# Fitting a nanobody to the UPF0122 protein GCW_01005

This site on GCW_01005, a UPF0122 protein from Mycoplasmatota, poses a problem of mixed chemistry. Its helices and loops set oily side chains among amides and charged groups, so a binder has to cover the former without stranding the latter away from water or a hydrogen-bond partner.

Target sequence: MIMKKQVISFEQWNLLNELFSYYHKLLSDKIKLYLEEFLINNLSYNEIATNYQISKYAVYDQIQKGIEQLKNYEQLLLLNQLSKQRLKLYEQISDPNLKQALLIIEQK

Starting nanobody: QLQLVESGGGLVQAGGSMRLSCAASGSITDYLMGWHRQAPGKQRELVAAIKNDNPRYDDSVKGRFTISRDNTKNTVYLQMNSLKVEDTAVYYCARLWTGSGRLDYWGQGTQVTVSS

The predicted pose of the binder on its target:
């Protein structure tokens, strides 16, 4: 079995999945569909193109637009960055009940 | 709520192999599942992830570690080969994204110690 080539680095892929988790509802249906296949379902551009019977270039274009929108939303809203900062602070909390209550709030 | 329980850790000589298991209390079929590790004094890092039987790996473990899953048993595995002392860490299983919020579920971890 041939290993699937990675189009983006593992670090970049992980970051984009984090941004997608915050901002996917702000994306158009078409961009969300292709970006979900790429990030969440881990499909290649070729696999997506085959599944939707469109050109690889059209898939690439929509995915790049989606990535740019995710980055722009994070630049404006900072939801991912601020969550990471709060999680670091929570590590300093010695009261396990308070810590757990705060972690539950972060998951909503 | 989903619970994840890691097992299979222990002491192993450098160059050896070990297989970690992560038993989930519910379905993992449609989710992105991953293994993180945290070495003493370091930040927790994602080393492998899998969705729809498509794995991805950090460069530090690529070619040595294999992530897999058995959806009928709700279990994720990490096969670790050619182990190095640098692989010594607590290994955590996680469900990385839920789609309805940033709900990451974590296990308590399993210690892997690689001796020279």
């Amino acid at each position: 079995m041939i290993m699937k080539k990675q189009v983006i680095s593992f670090e970049q892929w992980n970051l984009l999945n984090e941004l997608f988790s915050y901002y996917h509802k702000l994306l158009s249906d078409k961009i969300k569909l292709y970006l979900e296949e790429f990030l969440i379902n881990n499909l290649s551009y070729n696999e997506i193109a085959t599944n939707y019977q469109i050109s690889k270039y059209a898939v690439y274009d929509q995915i790049q637009k989606g990535i740019e929108q995710l980055k722009n939303y994070e630049q404006l809203l900072l939801l991912n960055q601020l969550s990471k900062q709060r999680l670091k602070l929570y590590e300093q909390i010695s009261d396990p009940n308070l810590k757990q209550a705060l972690l539950i709030i972060e998951q909503k | 709520q989903l619970q994840l329980v890691e097992s299979g850790g222990g002491l192993v000589q450098a160059g050896g192999s070990m297989r970690l298991s992560c038993a989930a209390s519910g379905s993992i079929t449609d989710y992105l599942m991953g293994w993180h590790r945290q070495a003493p004094g370091k930040q927790r890092e994602l080393v492998a992830a899998i969705k729809n039987d498509n794995p991805r790996y950090d460069d530090s473990v690529k070619g040595r570690f294999t992530i897999s899953r058995d959806n009928t048993k709700n279990t994720v595995y990490l096969q670790m080969n050619s182990l190095k002392v640098e692989d010594t860490a607590v290994y955590y299983c996680a469900r990385l994204w839920t789609g309805s919020g940033r709900l990451d579920y974590w296990g308590q971890g399993t210690q892997v110690t690689v001796s020279s």

All structures and outcomes here are computed predictions, untested by experiment. Numbering runs sequentially along each chain and follows no antibody scheme. Each step makes replacements in the parent, the best binder so far, and only an improvement is carried forward.

## Step 1: P to L at position 55, Y to L at 57, W to L at 97

Q: In CDR2, P55 has no steady contact and Y57 grazes target F10. In CDR3, W97 lies against target F20, S21, H24 and I40. Are three leucines good or bad for binding?

A: Neither, by prediction. L97 only brushes the target, while L55 meets target M1 and M3 and L57 meets M3. Gains and losses may cancel.

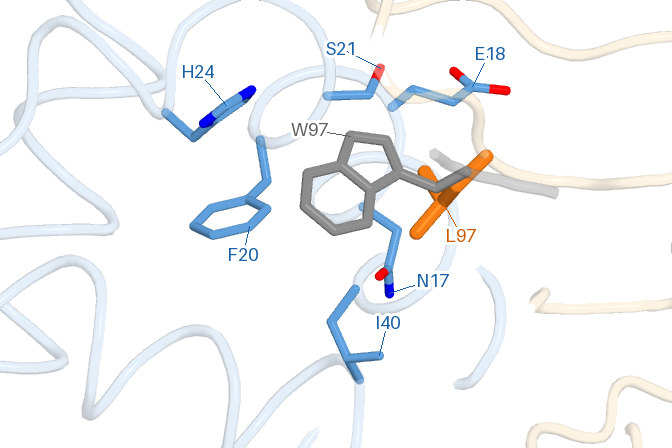
W to L at position 97, with the old side chain gray, the new one orange, and target residues including F20, S21 and I40 blue. Here and below, any dashes link polar atoms that lie close in one sampled model; only those that persist from model to model count as bonds in the text.

## Step 2: G to L at position 99

Q: The backbone of G99 in CDR3 hydrogen-bonds to target H24. Should leucine be avoided here?

A: Not necessarily; it is predicted to be neutral. L99 rests on target F20, E36 and I40, perhaps just making up for the lost hydrogen bond.

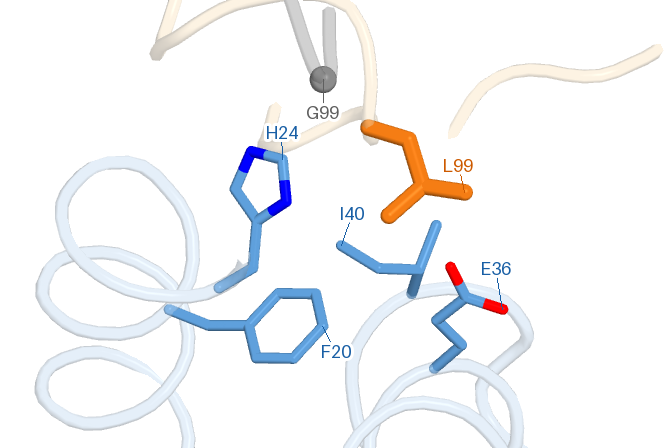
G to L at position 99, with target F20, H24, E36 and I40.

## Step 3: N to S at position 52

Q: N52 in CDR2 skims target N41. Would serine set the binder back?

A: No, predicted binding stands still. S52 has no lasting contact, but there seems little to lose.

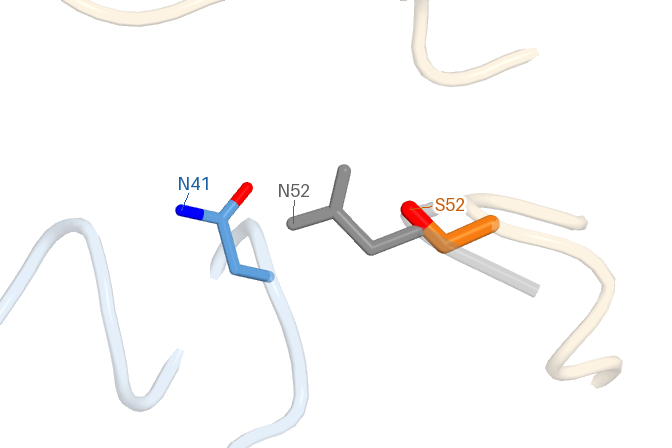
N to S at position 52, beside target N41.

## Step 4: L to R at position 32, Y to R at 57, L to V at 103

Q: L32 in CDR1 sits against target W13, Y57 grazes target F10, and L103 in CDR3 has no steady partner. Is this variant better, worse or tied?

A: Worse in the model, which cannot place the binder reliably. A charge replacing leucine beside the target's tryptophan may be costly, but that replacement is not tested alone.

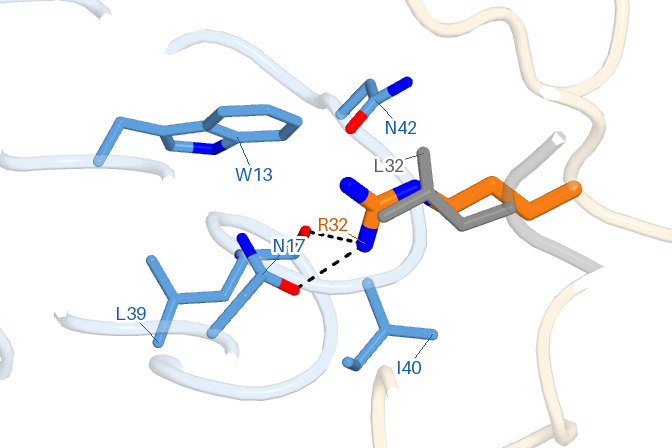
L to R at position 32, with target W13, L39 and I40.

## Step 5: G to A at position 101

Q: G101 in CDR3 makes no stable contact. Is alanine an upgrade over the parent?

A: No, it is a predicted sideways move. The added methyl group finds no partner either.

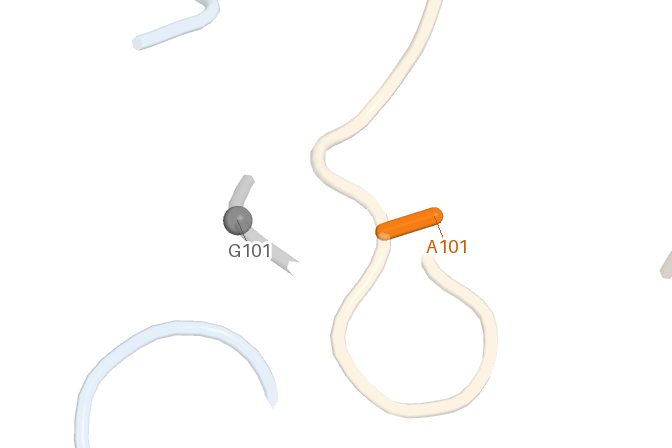
G to A at position 101, with the old binder laid onto the new pose and no target residue near enough to draw.

## Step 6: W to F at position 97

Q: The binder's W97 covers target F20, S21, H24 and I40. Is phenylalanine good or bad for binding?

A: Good, the model predicts, and this becomes the parent. F97 settles against target N17 and E18, suggesting that the smaller ring finds a better seat along the helix while staying hydrophobic.

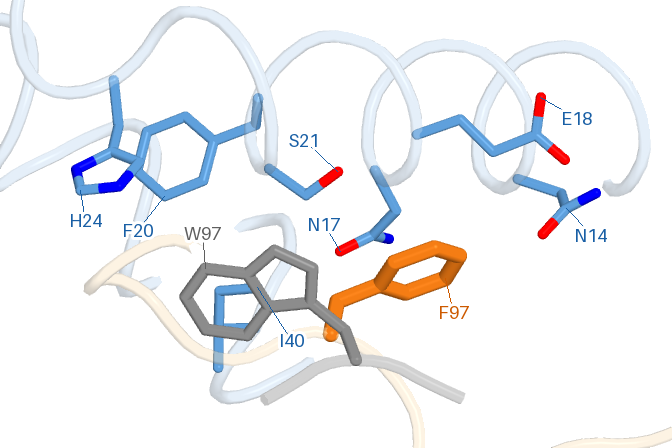
W to F at position 97, with target N17, E18, F20 and H24.

## Step 7: K to Y at position 51

Q: K51 in CDR2 lies against target N41 and hydrogen-bonds to it. Should tyrosine be avoided?

A: Yes, predicted binding drops. Y51 contacts target I40 and N41 without that bond, and binder N52 and N54 lose their hydrogen bonds to target N41 and N42. The stiff ring probably disturbs a polar network that flexible lysine fits.

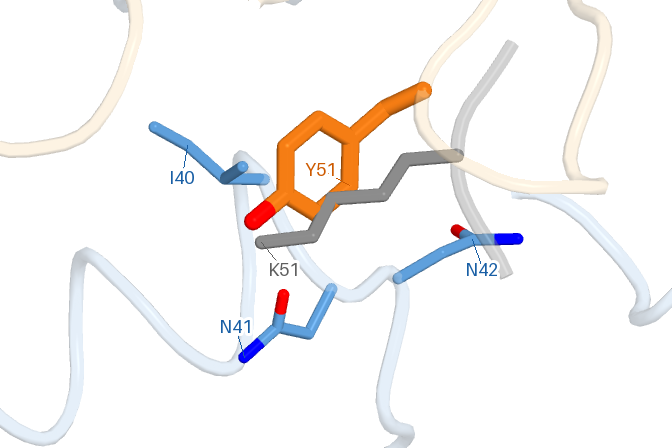
K to Y at position 51, with target I40, N41 and N42.

## Step 8: N to S at position 52, G to L at 99, D to T at 104

Q: N52 now hydrogen-bonds to the backbone of target N41, G99 brushes target I40, and D104 in CDR3 has no steady contact. Would these replacements be a move backward?

A: Yes, modelled binding worsens. L99 reaches target F20, H24 and E36, but S52 and T104 lack partners, and binder N54 loses its bond to the backbone of target N42. The polar losses may outweigh the new packing, though no single replacement can be blamed.

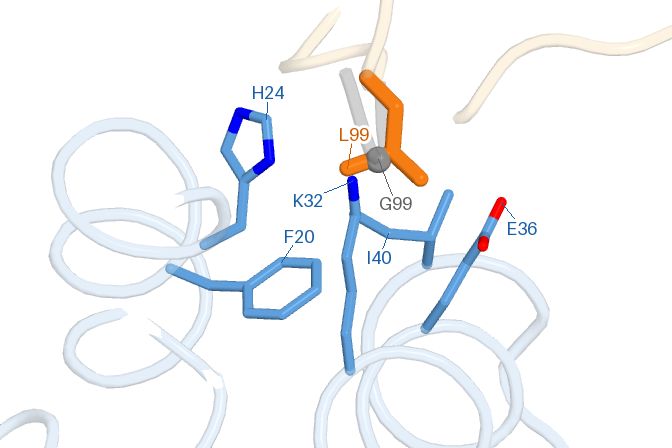
G to L at position 99, with target F20, H24 and E36.

## Step 9: Y to F at position 57

Q: Y57 only grazes target F10. Does phenylalanine earn the tag better, worse or tie?

A: A predicted tie. F57 keeps the same light touch, so the hydroxyl appears dispensable.

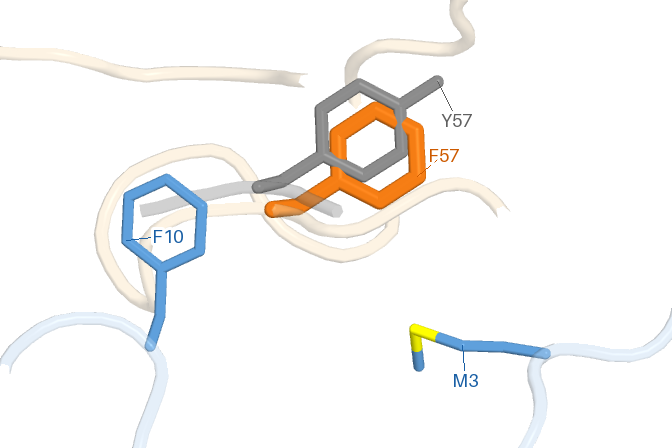
Y to F at position 57, with target M3 and F10.

## Step 10: D to E at position 58

Q: D58 in CDR2 leans on target F10. Is glutamate an upgrade?

A: No, the model sees a sideways move. Binder F97 gains contact with target W13, while E58 still meets target F10, which apparently accepts either acid.

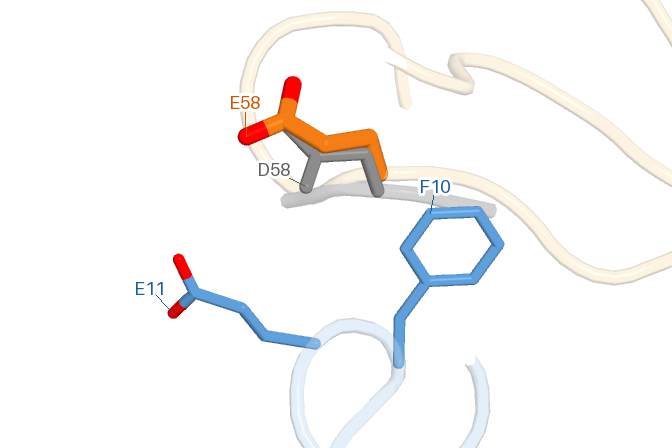
D to E at position 58, with target F10 and E11.

## Step 11: N to F at position 54

Q: N54 in CDR2 hydrogen-bonds with target N42. Is phenylalanine good or bad here?

A: Good for predicted binding, and it joins the parent. F54 spreads across target loop residues K4, Q6 and N42. Even polar side chains offer carbon surface to a ring, and this packing probably outweighs the lost hydrogen bonds.

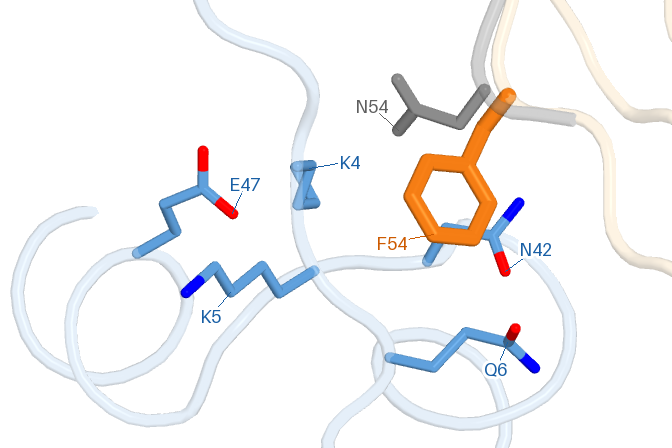
N to F at position 54, with target K4, Q6 and N42.

## Step 12: P to A at position 55, G to L at 99, S to D at 100

Q: P55 has no steady contact. In CDR3, G99 skims target F20, H24, K32, E36 and I40, and S100 brushes target H24. Should this combination be avoided?

A: No, it boosts predicted binding and becomes the parent. A55 and D100 make no lasting contact. L99 nestles among target F20, S21, H24, E36 and I40, its backbone bonding to H24, and binder F97 picks up target W13, N17 and E18. Having both packing and the hydrogen bond may explain the gain. Leucine alone is neutral in step 2, so the credit belongs to the combination on this parent.

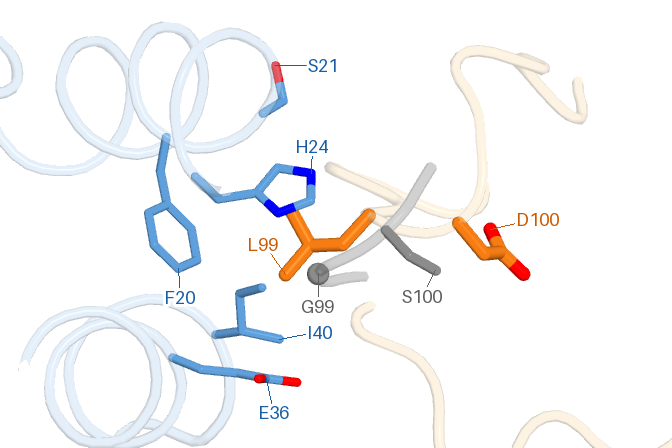
G to L at position 99 and S to D at 100, with target F20, H24 and I40.

## Step 13: D to G at position 53

Q: D53 in CDR2 has no stable target partner. Would glycine be a setback?

A: Yes, computed binding worsens. G53 just brushes target M1, which does not explain the loss. Glycine may loosen the loop.

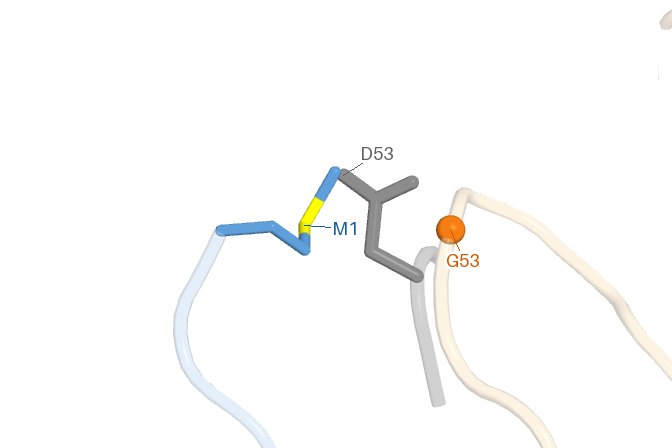
D to G at position 53, near target M1.

## Step 14: R to I at position 56

Q: R56 in CDR2 lies against target F10 and W13 and hydrogen-bonds to target N42. Is isoleucine better, worse or a tie?

A: Far worse by prediction, with no dependable bound arrangement. Arginine can lie along aromatic rings while donating a hydrogen bond, a double role that short, nonpolar isoleucine presumably cannot fill.

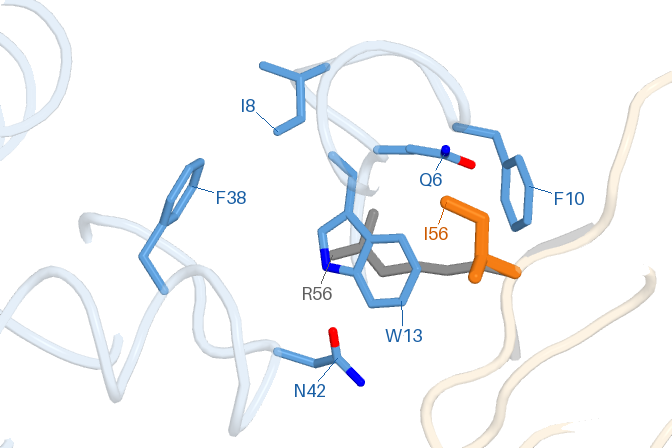
R to I at position 56, laid onto the parent's pose, with target F10, W13 and N42.

## Step 15: R to M at position 56, Y to W at 57, R to Y at 102

Q: R56 bridges target F10, W13 and N42, Y57 grazes target F10, and R102 in CDR3 skims target K108. Is this trio an upgrade?

A: No, it is a large predicted downgrade, and the binder's placement becomes uncertain. Losing R56 is a plausible cause given step 14, although the other replacements may contribute.

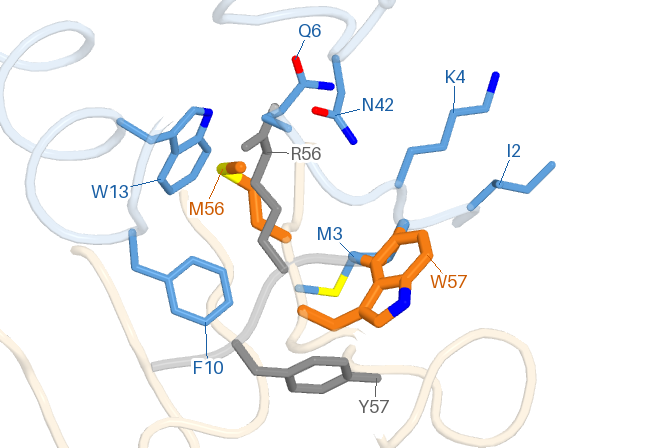
R to M at position 56 and Y to W at 57, with target F10, W13 and N42.

## Step 16: N to G at position 52

Q: N52 hydrogen-bonds to the backbone of target N41. Is glycine good or bad for binding?

A: Neither, in the model. G52 gives up the contact, so this bond seems to add little.

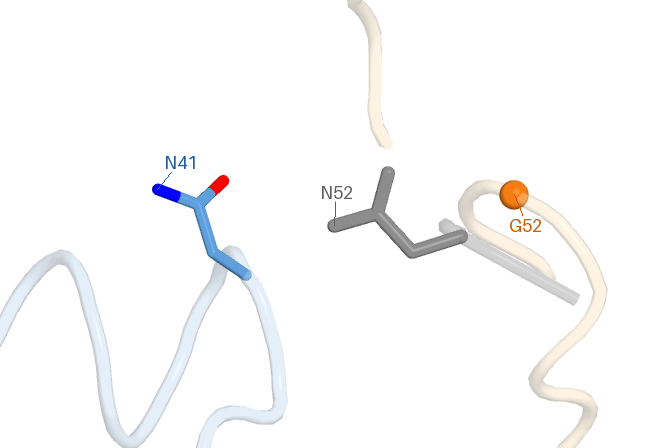
N to G at position 52, beside target N41.

## Step 17: F to Q at position 97

Q: F97 rests on target W13, N14, N17 and E18. Should glutamine be avoided?

A: Yes, predicted binding falls sharply, and no reliable complex emerges. Although much of this patch is polar, it seems to prefer a broad hydrophobic face to a flexible amide.

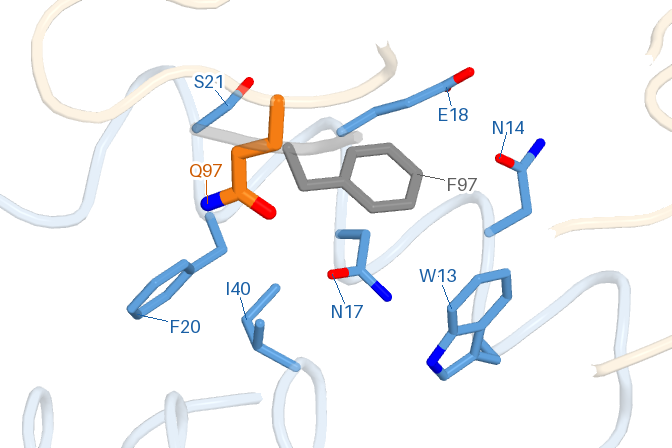
F to Q at position 97, with target W13, N14, N17 and E18.

## Step 18: D to S at position 104

Q: D104 has no steady hold on the target. Would serine move the binder backward?

A: Yes, binding is expected to weaken. S104 grazes target Q107, binder F97 shifts from target W13, N17 and E18 to F20 and S21, and binder D58 nears the like-charged target E11. The aspartate may help position CDR3.

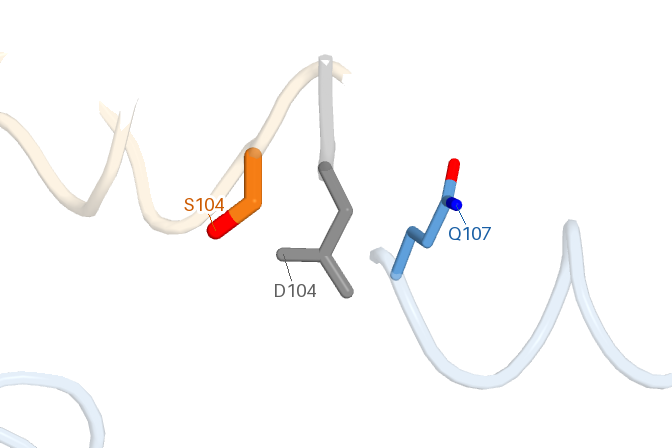
D to S at position 104, near target Q107.

## Step 19: N to S at position 52, D to E at 58, G to K at 101

Q: N52 bonds to the backbone of target N41, D58 leans on target F10, and G101 brushes target Q107. Better, worse or tie?

A: Worse, the model predicts. S52 loses the bond, K101 still only brushes target Q107, and E58 keeps target F10 but approaches target E11. Repulsion may contribute, though E58 alone is neutral in step 10 and the cause is not isolated.

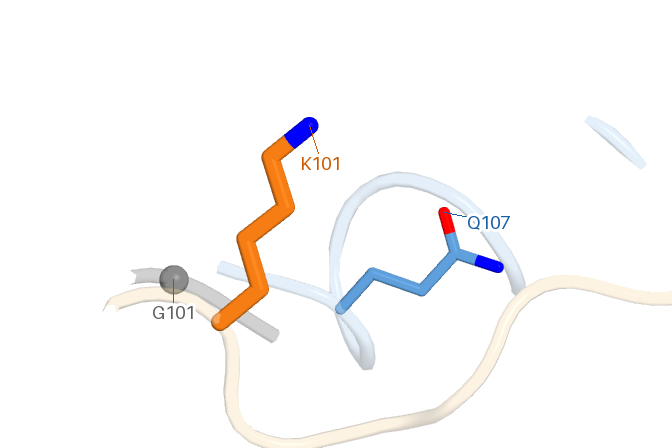
G to K at position 101, near target Q107.

## What this target wants

The best design comes from step 12: QLQLVESGGGLVQAGGSMRLSCAASGSITDYLMGWHRQAPGKQRELVAAIKNDFARYDDSVKGRFTISRDNTKNTVYLQMNSLKVEDTAVYYCARLFTLDGRLDYWGQGTQVTVSS

It carries N to F at position 54, P to A at 55, W to F at 97, G to L at 99 and S to D at 100. Its predicted binding is far better than the starting nanobody's, with moderate confidence in the interface.

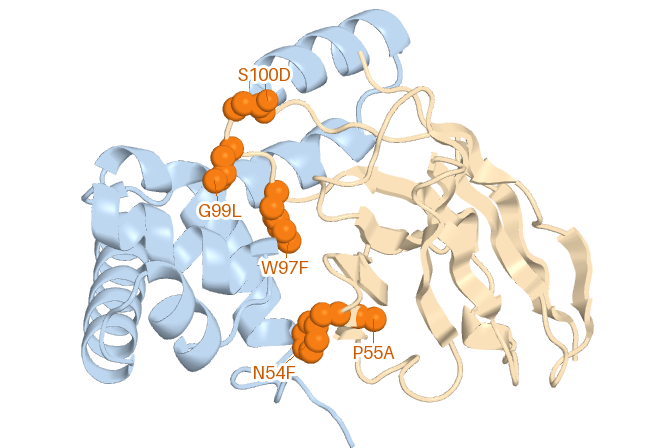
The final complex, with the target pale blue, the binder pale orange and side chains that differ from the start as orange spheres.

The predictions favor a binder anchored by arginine at position 56, spanning target F10, W13 and N42, and phenylalanine at 97 against the helix. Binder L32, L46 and A49 add nonpolar cover around target W13. They also favor a hydrogen-bonding lysine at 51, an aromatic ring at 54 and, alongside A55 and D100, leucine at 99 over target F20 and I40.

Binder positions 52, 57 and 58 tolerate modest single replacements. The predictions argue against trading R56 for a purely hydrophobic residue, F97 for an amide or K51 for a bulky ring. They also favor keeping D53 and D104, which seem to matter without steadily touching the target.